Substitutions in a nanobody designed against a ferredoxin-type protein

The target is a 4Fe-4S ferredoxin-type domain-containing protein.

Target sequence: MPKKRYKIEYDPQACIGAGPCAAVSPEQWYLDEQRKAHAKGGIKNKATGHEILECDEAELDEHMNAAVSCPVQVIKIFDQETGKQLV

Starting nanobody, numbered sequentially along the chain: DVQLVESGGGLVNPGGSLRLSCAASGRLFKHATMGWFRQAPGKEREFVVAIDKDDIRYDAVSLEGRFTISRDNAKNTVYLQINSLRPEDTAVYYCASVYGGRDSTLRPVDEYDYWGQGTLVTVSS

All structures and binding effects described here come from computation rather than measurement.

1. The first variant combines D59Q in CDR2 with D103V in CDR3, and is predicted to bind far worse than the starting design. Originally, binder D59 forms a backbone hydrogen bond with target K44 and a salt bridge with target K46, while D103 has no stable partner. The variant cannot be placed reliably on the target. Losing the negative charge beside K46 is a plausible cause, although the two substitutions are not separated.

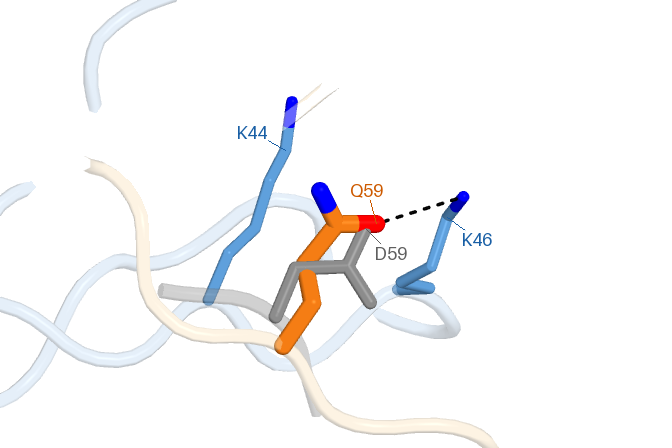
D59Q beside target K44 and K46, with the old side chain in gray, the new one in orange and target residues in blue. Each close-up shows one of several predicted models, with close polar atoms joined by dashes; the text counts only contacts that most of the models share.

2. With I56T and R57T in CDR2 and D103Y in CDR3, predicted binding is reduced relative to the starting design. Binder I56 normally rests against target A47, and R57 lies along target K46, sharing a backbone hydrogen bond with it. Threonine offers less nonpolar surface at both positions, which may loosen the hold on this target loop. However, the variant's placement is uncertain, and D103Y could also contribute.

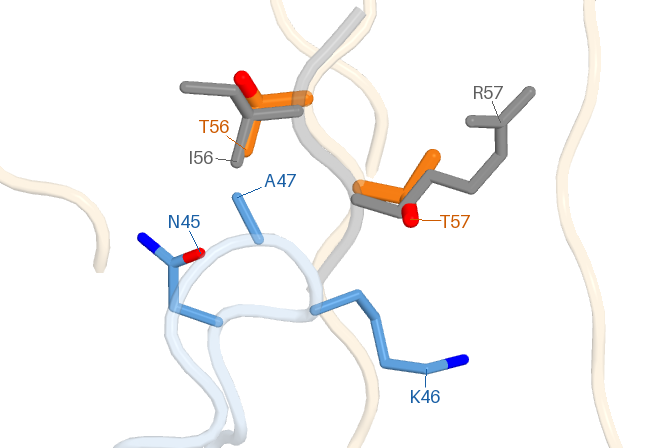
R57T and I56T near target N45, K46 and A47.

3. A variant carrying Y58S in CDR2, with T105P and L106I in CDR3, underperforms the starting design by a wide margin in silico. All three original residues touch target strands: Y58 at I43 and N45, T105 at K7 and I52, and L106 at E54. No dependable binding mode emerges, so the loss cannot be divided among the missing ring, the constraint imposed by proline and the altered branching at 106.

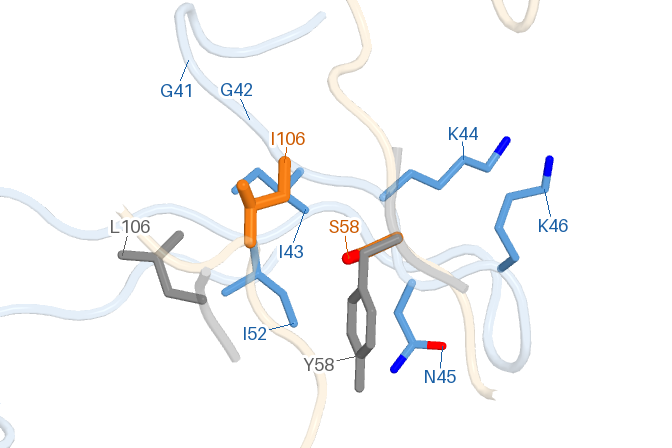
L106I and Y58S near target I43, N45 and I52, with the variant laid onto the earlier design's pose.

4. Y58I is tested alone, and predicted binding is greatly reduced. The binder's tyrosine spans target I43 and N45, whereas the isoleucine variant finds no convincing orientation. Hydrophobicity is evidently insufficient here. A broad ring with a polar tip probably suits the adjoining nonpolar and amide side chains better than a short, branched group does.

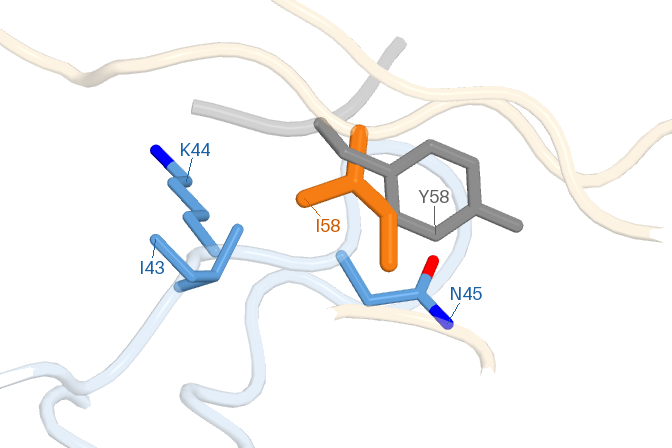
Y58I beside target I43, K44 and N45.

5. The single substitution D59E improves predicted binding over the starting design. Like aspartate, the binder's glutamate makes the backbone hydrogen bond with target K44, lies against target K46 and pairs with its charge. Since the contacts are the same in kind, the gain may come from the extra methylene letting the carboxylate meet the lysine more comfortably. This variant becomes the current lead.

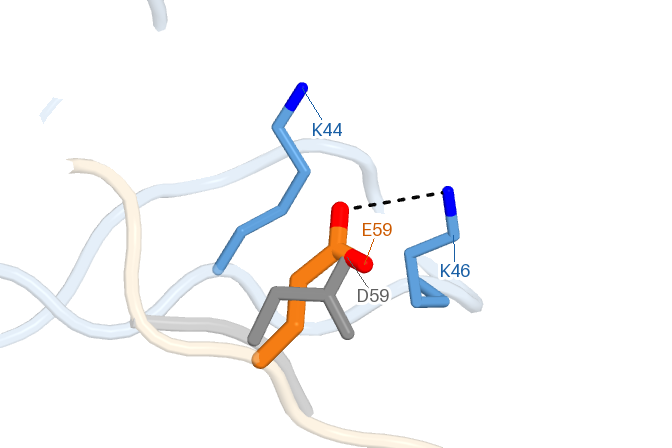
D59E beside target K44 and K46.

6. Combining E59S in CDR2 with L106Y and D110V in CDR3 gives a variant predicted to bind much worse than the current lead. In the lead, binder E59 pairs with target K46, L106 sits against target I43, I52 and L53, and D110 touches target M1. The variant has no trustworthy placement. Serine cannot keep the salt bridge, but the bulkier residue at 106 and the lost acid at 110 may matter too.

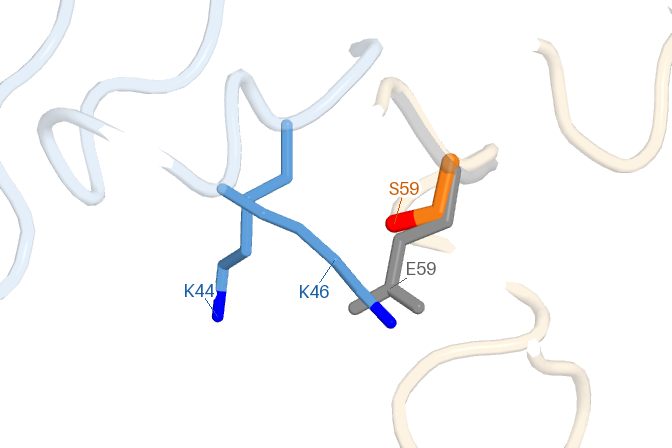
E59S beside target K44 and K46.

7. When Y58D is introduced alone, predicted binding falls sharply. The tyrosine's contact with target I43 and N45 gives way to an unresolved binding mode. Although target K44 and K46 are close in sequence, an acid does not suit this position. As with isoleucine, the likely problem is the loss of the ring's broad surface.

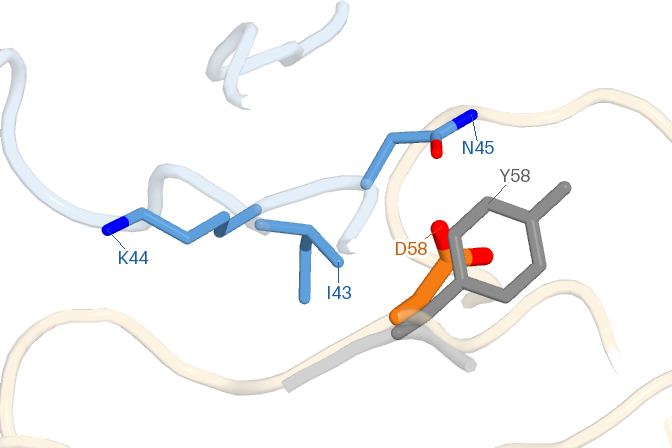
Y58D near target I43, K44 and N45, with the variant laid onto the earlier design's pose.

8. The next variant joins Y58S, E59L and D110V, and strongly underperforms the current lead in silico. It removes the binder's ring over target I43 and N45, its charge partner for target K46, and the aspartate beside target M1. The complex cannot be modelled with confidence. This agrees with the earlier losses at 58, without showing how much each substitution costs.

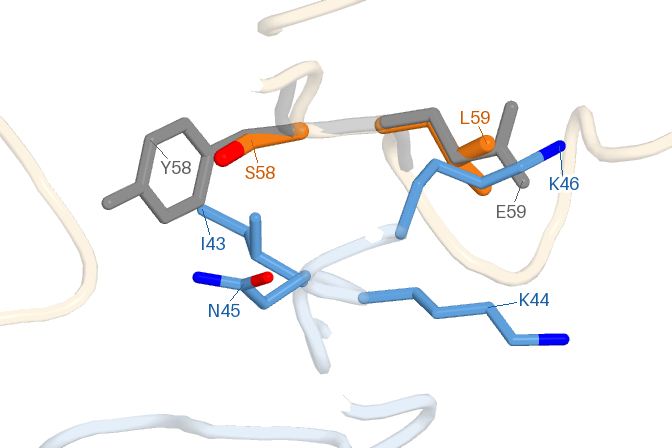
E59L and Y58S beside target I43, K44, N45 and K46.

9. R57S and E59D in CDR2, together with R107D in CDR3, reduce predicted binding. Binder S57 keeps the backbone hydrogen bond with target K46 but loses arginine's contact along it, and removing a positive charge near that lysine brings no net benefit here. D59 retains the salt bridge, though it has already proved less favorable than glutamate. Neither residue at 107 has a steady partner.

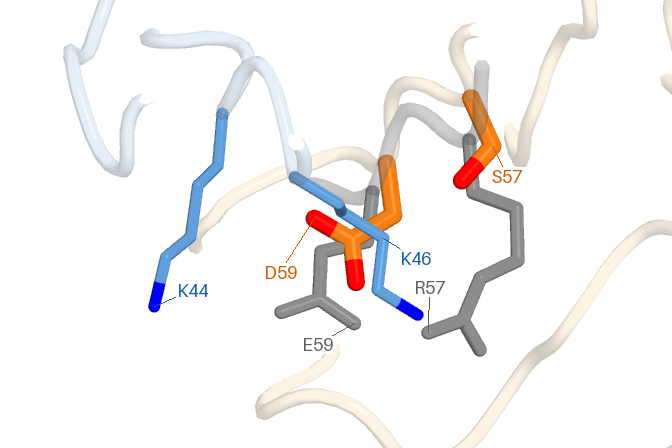
E59D and R57S beside target K44 and K46.

10. The CDR3 pair R102K and D110H outperforms the current lead in silico. Binder R102 had touched target K3, whereas K102 makes no lasting contact. H110 replaces aspartate's contact against target M1 with a backbone hydrogen bond to that residue, and binder V109 now meets target I43. The new contacts could account for the gain, but neither substitution can be credited alone. Both are carried into the new lead.

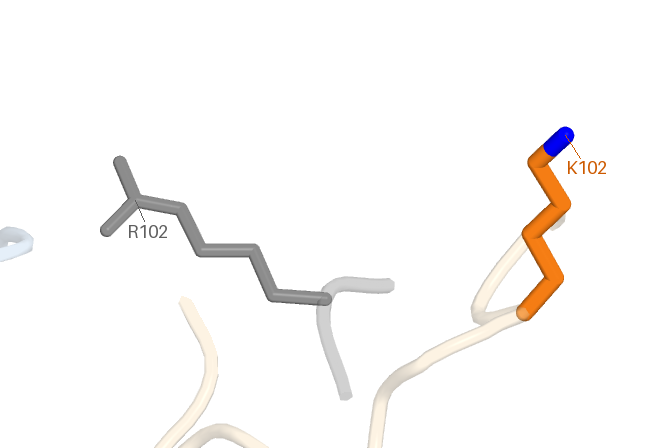
R102K, with the old binder laid onto the new pose and no target residue close enough to be drawn.

11. With R57T in CDR2 and P108R in CDR3, the nanobody is predicted to bind worse than the current lead. Its pose shifts, and binder positions 108 and 109 leave target I43. R108 instead touches target K3, hydrogen-bonds to the backbone of P2 and forms a salt bridge with E54. Binder D103 gains a salt bridge with target K7 and contact with I52, while S104 also reaches K7. Meanwhile, T57 keeps only its backbone bond to target K46. The losses there and at I43 may outweigh the new CDR3 contacts.

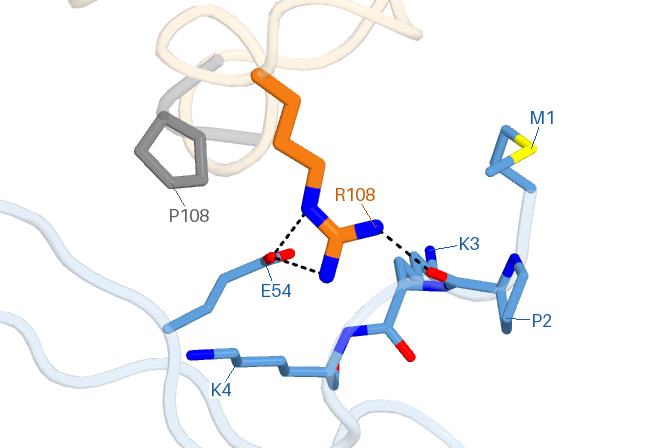
P108R near target M1, P2, K3 and E54, with the old binder laid onto the new pose.

12. Predicted binding is reduced when R57W in CDR2 is paired with L106G in CDR3. Binder W57 preserves both the backbone bond and the close contact with target K46. L106 only grazed target K7, and glycine has no steady partner. Binder H110 settles against target M1 and P2, but V109 loses target I43. Glycine may make CDR3 too flexible, although a cost from tryptophan cannot be excluded.

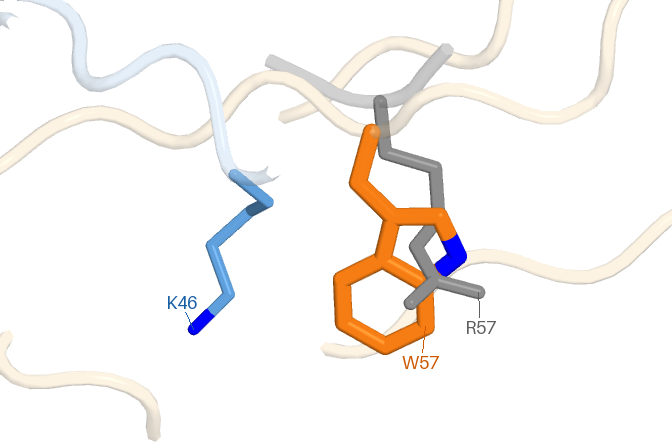
R57W beside target K46.

13. D52N, a lone substitution in CDR2, underperforms the current lead in silico. Neither the aspartate nor the asparagine touches the target consistently, so the contacts do not explain the result. An indirect effect on loop shape or overall charge is possible.

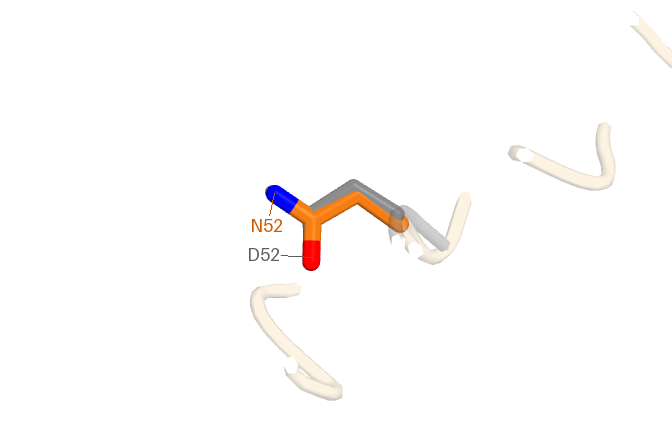
D52N, with no target residue close enough to be drawn.

14. A variant with K53R and R57T in CDR2 and H110D in CDR3 is predicted to bind worse. Binder position 53 stays out of steady contact. T57 again keeps the backbone bond to target K46 while losing the contact along it, and D110 touches target M1 without histidine's backbone bond. Either loss could contribute, and the first recurs with short side chains at 57.

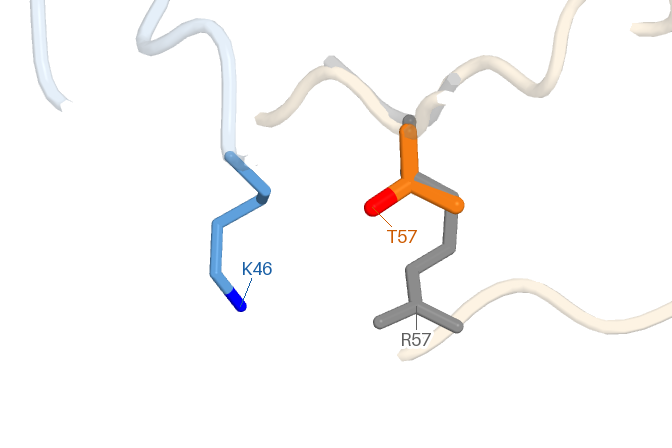
R57T beside target K46.

15. D55G in CDR2, combined with D103E and R107K in CDR3, lowers predicted binding. Binder positions 55 and 103 lack stable partners before and after. In the current lead, R107 touches target K3 and forms a salt bridge with target E54, and K107 does neither, despite its matching charge. Arginine's greater reach may matter, and an added hydrogen bond from binder H110 to the backbone of target M1 does not compensate.

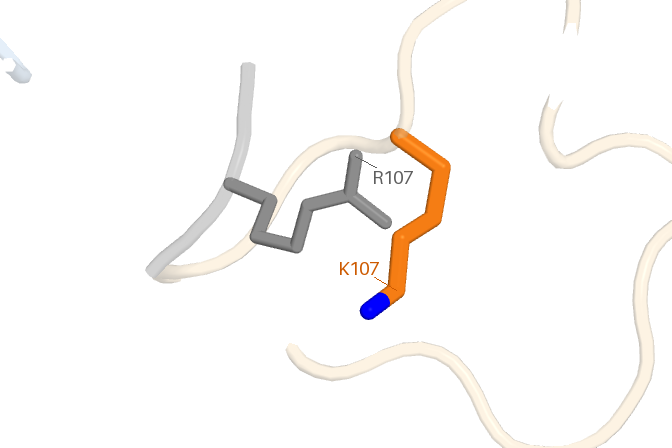
R107K, with the old binder laid onto the new pose and no target residue close enough to be drawn.

16. For Y58T in CDR2 with T105P in CDR3, predicted binding is greatly reduced. Binder T58 still touches target I43 but no longer reaches N45. T105 made only slight contact with target I52, and proline merely brushes N45 and I52, while binder V109 loses I43. The result fits a need for the ring at 58, though proline may also distort CDR3.

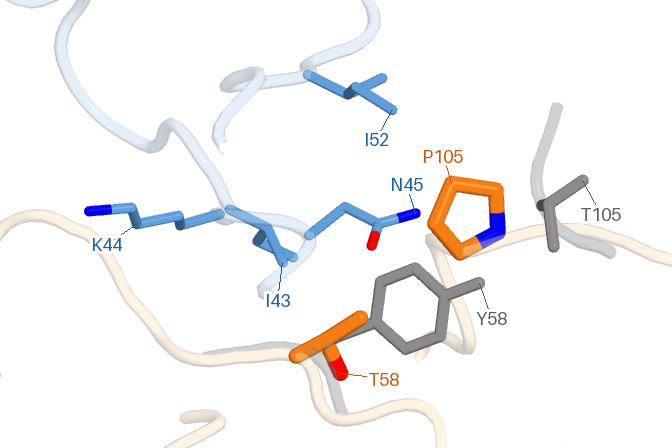
Y58T and T105P near target I43, K44, N45 and I52.

17. Three CDR3 substitutions, K102E, P108R and H110D, together improve predicted binding. Where K102 had no steady partner, binder E102 forms a salt bridge with target K3. R108 pairs with target E54, rests against M1 and hydrogen-bonds to the backbone of M1 and P2. D110 also lies against M1 and bonds to its backbone. As in variant 11, the pose shifts: binder positions 108 and 109 leave target I43, D103 engages K7 and I52, and S104 meets K7. This time R57 is retained and an acid faces K3, which may explain the different outcome. All three substitutions pass into the current lead.

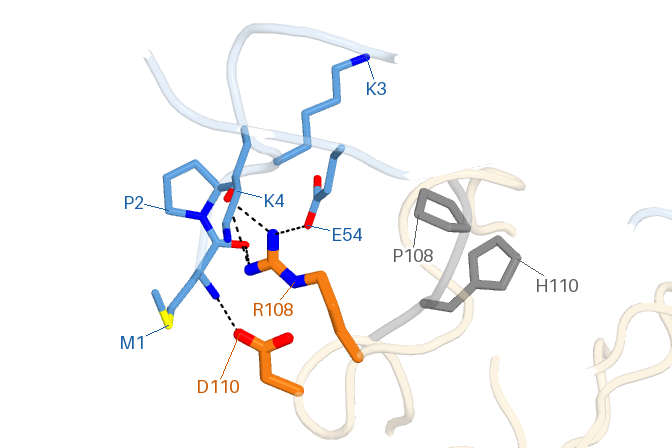
P108R and H110D near target M1, P2, K3 and E54, with the old binder laid onto the new pose.

18. The CDR3 variant D103T, S104E and D110N is predicted to bind far worse than the current lead. Binder T103 keeps the contact with target I52 but loses the salt bridge to K7. N110 loses the hydrogen bond to target M1 and scarcely reaches that residue. E104 stays against target K7 and gains a salt bridge with K3, yet also lies against the like-charged E54. The new ion pair apparently cannot offset these combined changes.

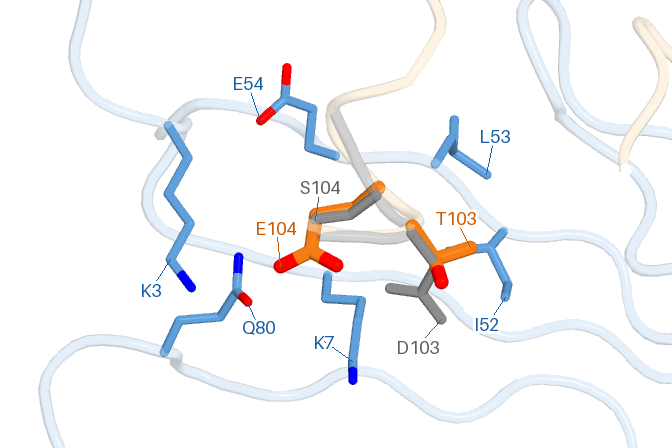
S104E and D103T near target K3, K7, I52 and E54.

Variant 17 is the best design overall. It differs from the start by D59E, R102E and P108R, with aspartate restored at 110, and is predicted to bind far better, through a confidently modelled interface.

Final sequence: DVQLVESGGGLVNPGGSLRLSCAASGRLFKHATMGWFRQAPGKEREFVVAIDKDDIRYEAVSLEGRFTISRDNAKNTVYLQINSLRPEDTAVYYCASVYGGEDSTLRRVDEYDYWGQGTLVTVSS

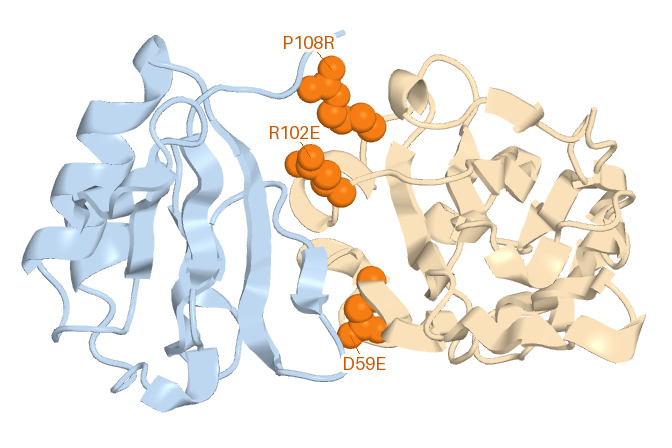
The final complex, with the target in pale blue, the binder in pale orange and the side chains that differ from the start as orange spheres.

The predictions favor a binder that holds two regions of this target. Along target G42 to A47, backbone hydrogen bonds come from binder R57, E59 and V61. Position 58 favors tyrosine over target I43 and N45, and position 59 favors an acid facing K46, with glutamate preferred to aspartate. Arginine appears best kept at 57, although it was only replaced alongside other substitutions. Nonpolar contacts come from I56 at target A47, framework F47 at I43, and framework V61 among H38, G42 to K44 and E51; the framework pair was never varied.

Around the target's N-terminus and nearby strands, the predictions favor complementary charges in CDR3, supported as a set: binder E102 for target K3, D103 for K7, R108 for E54 and the backbone of M1 and P2, and D110 for M1. Binder R107 adds contact with target G41 and I43. The predictions disfavor replacing the ring at 58 with a smaller side chain or neutralizing D52. With less certainty, they also disfavor shortening 57, removing the acid at 59, or stripping the acids at 103 and 110 from this CDR3 arrangement.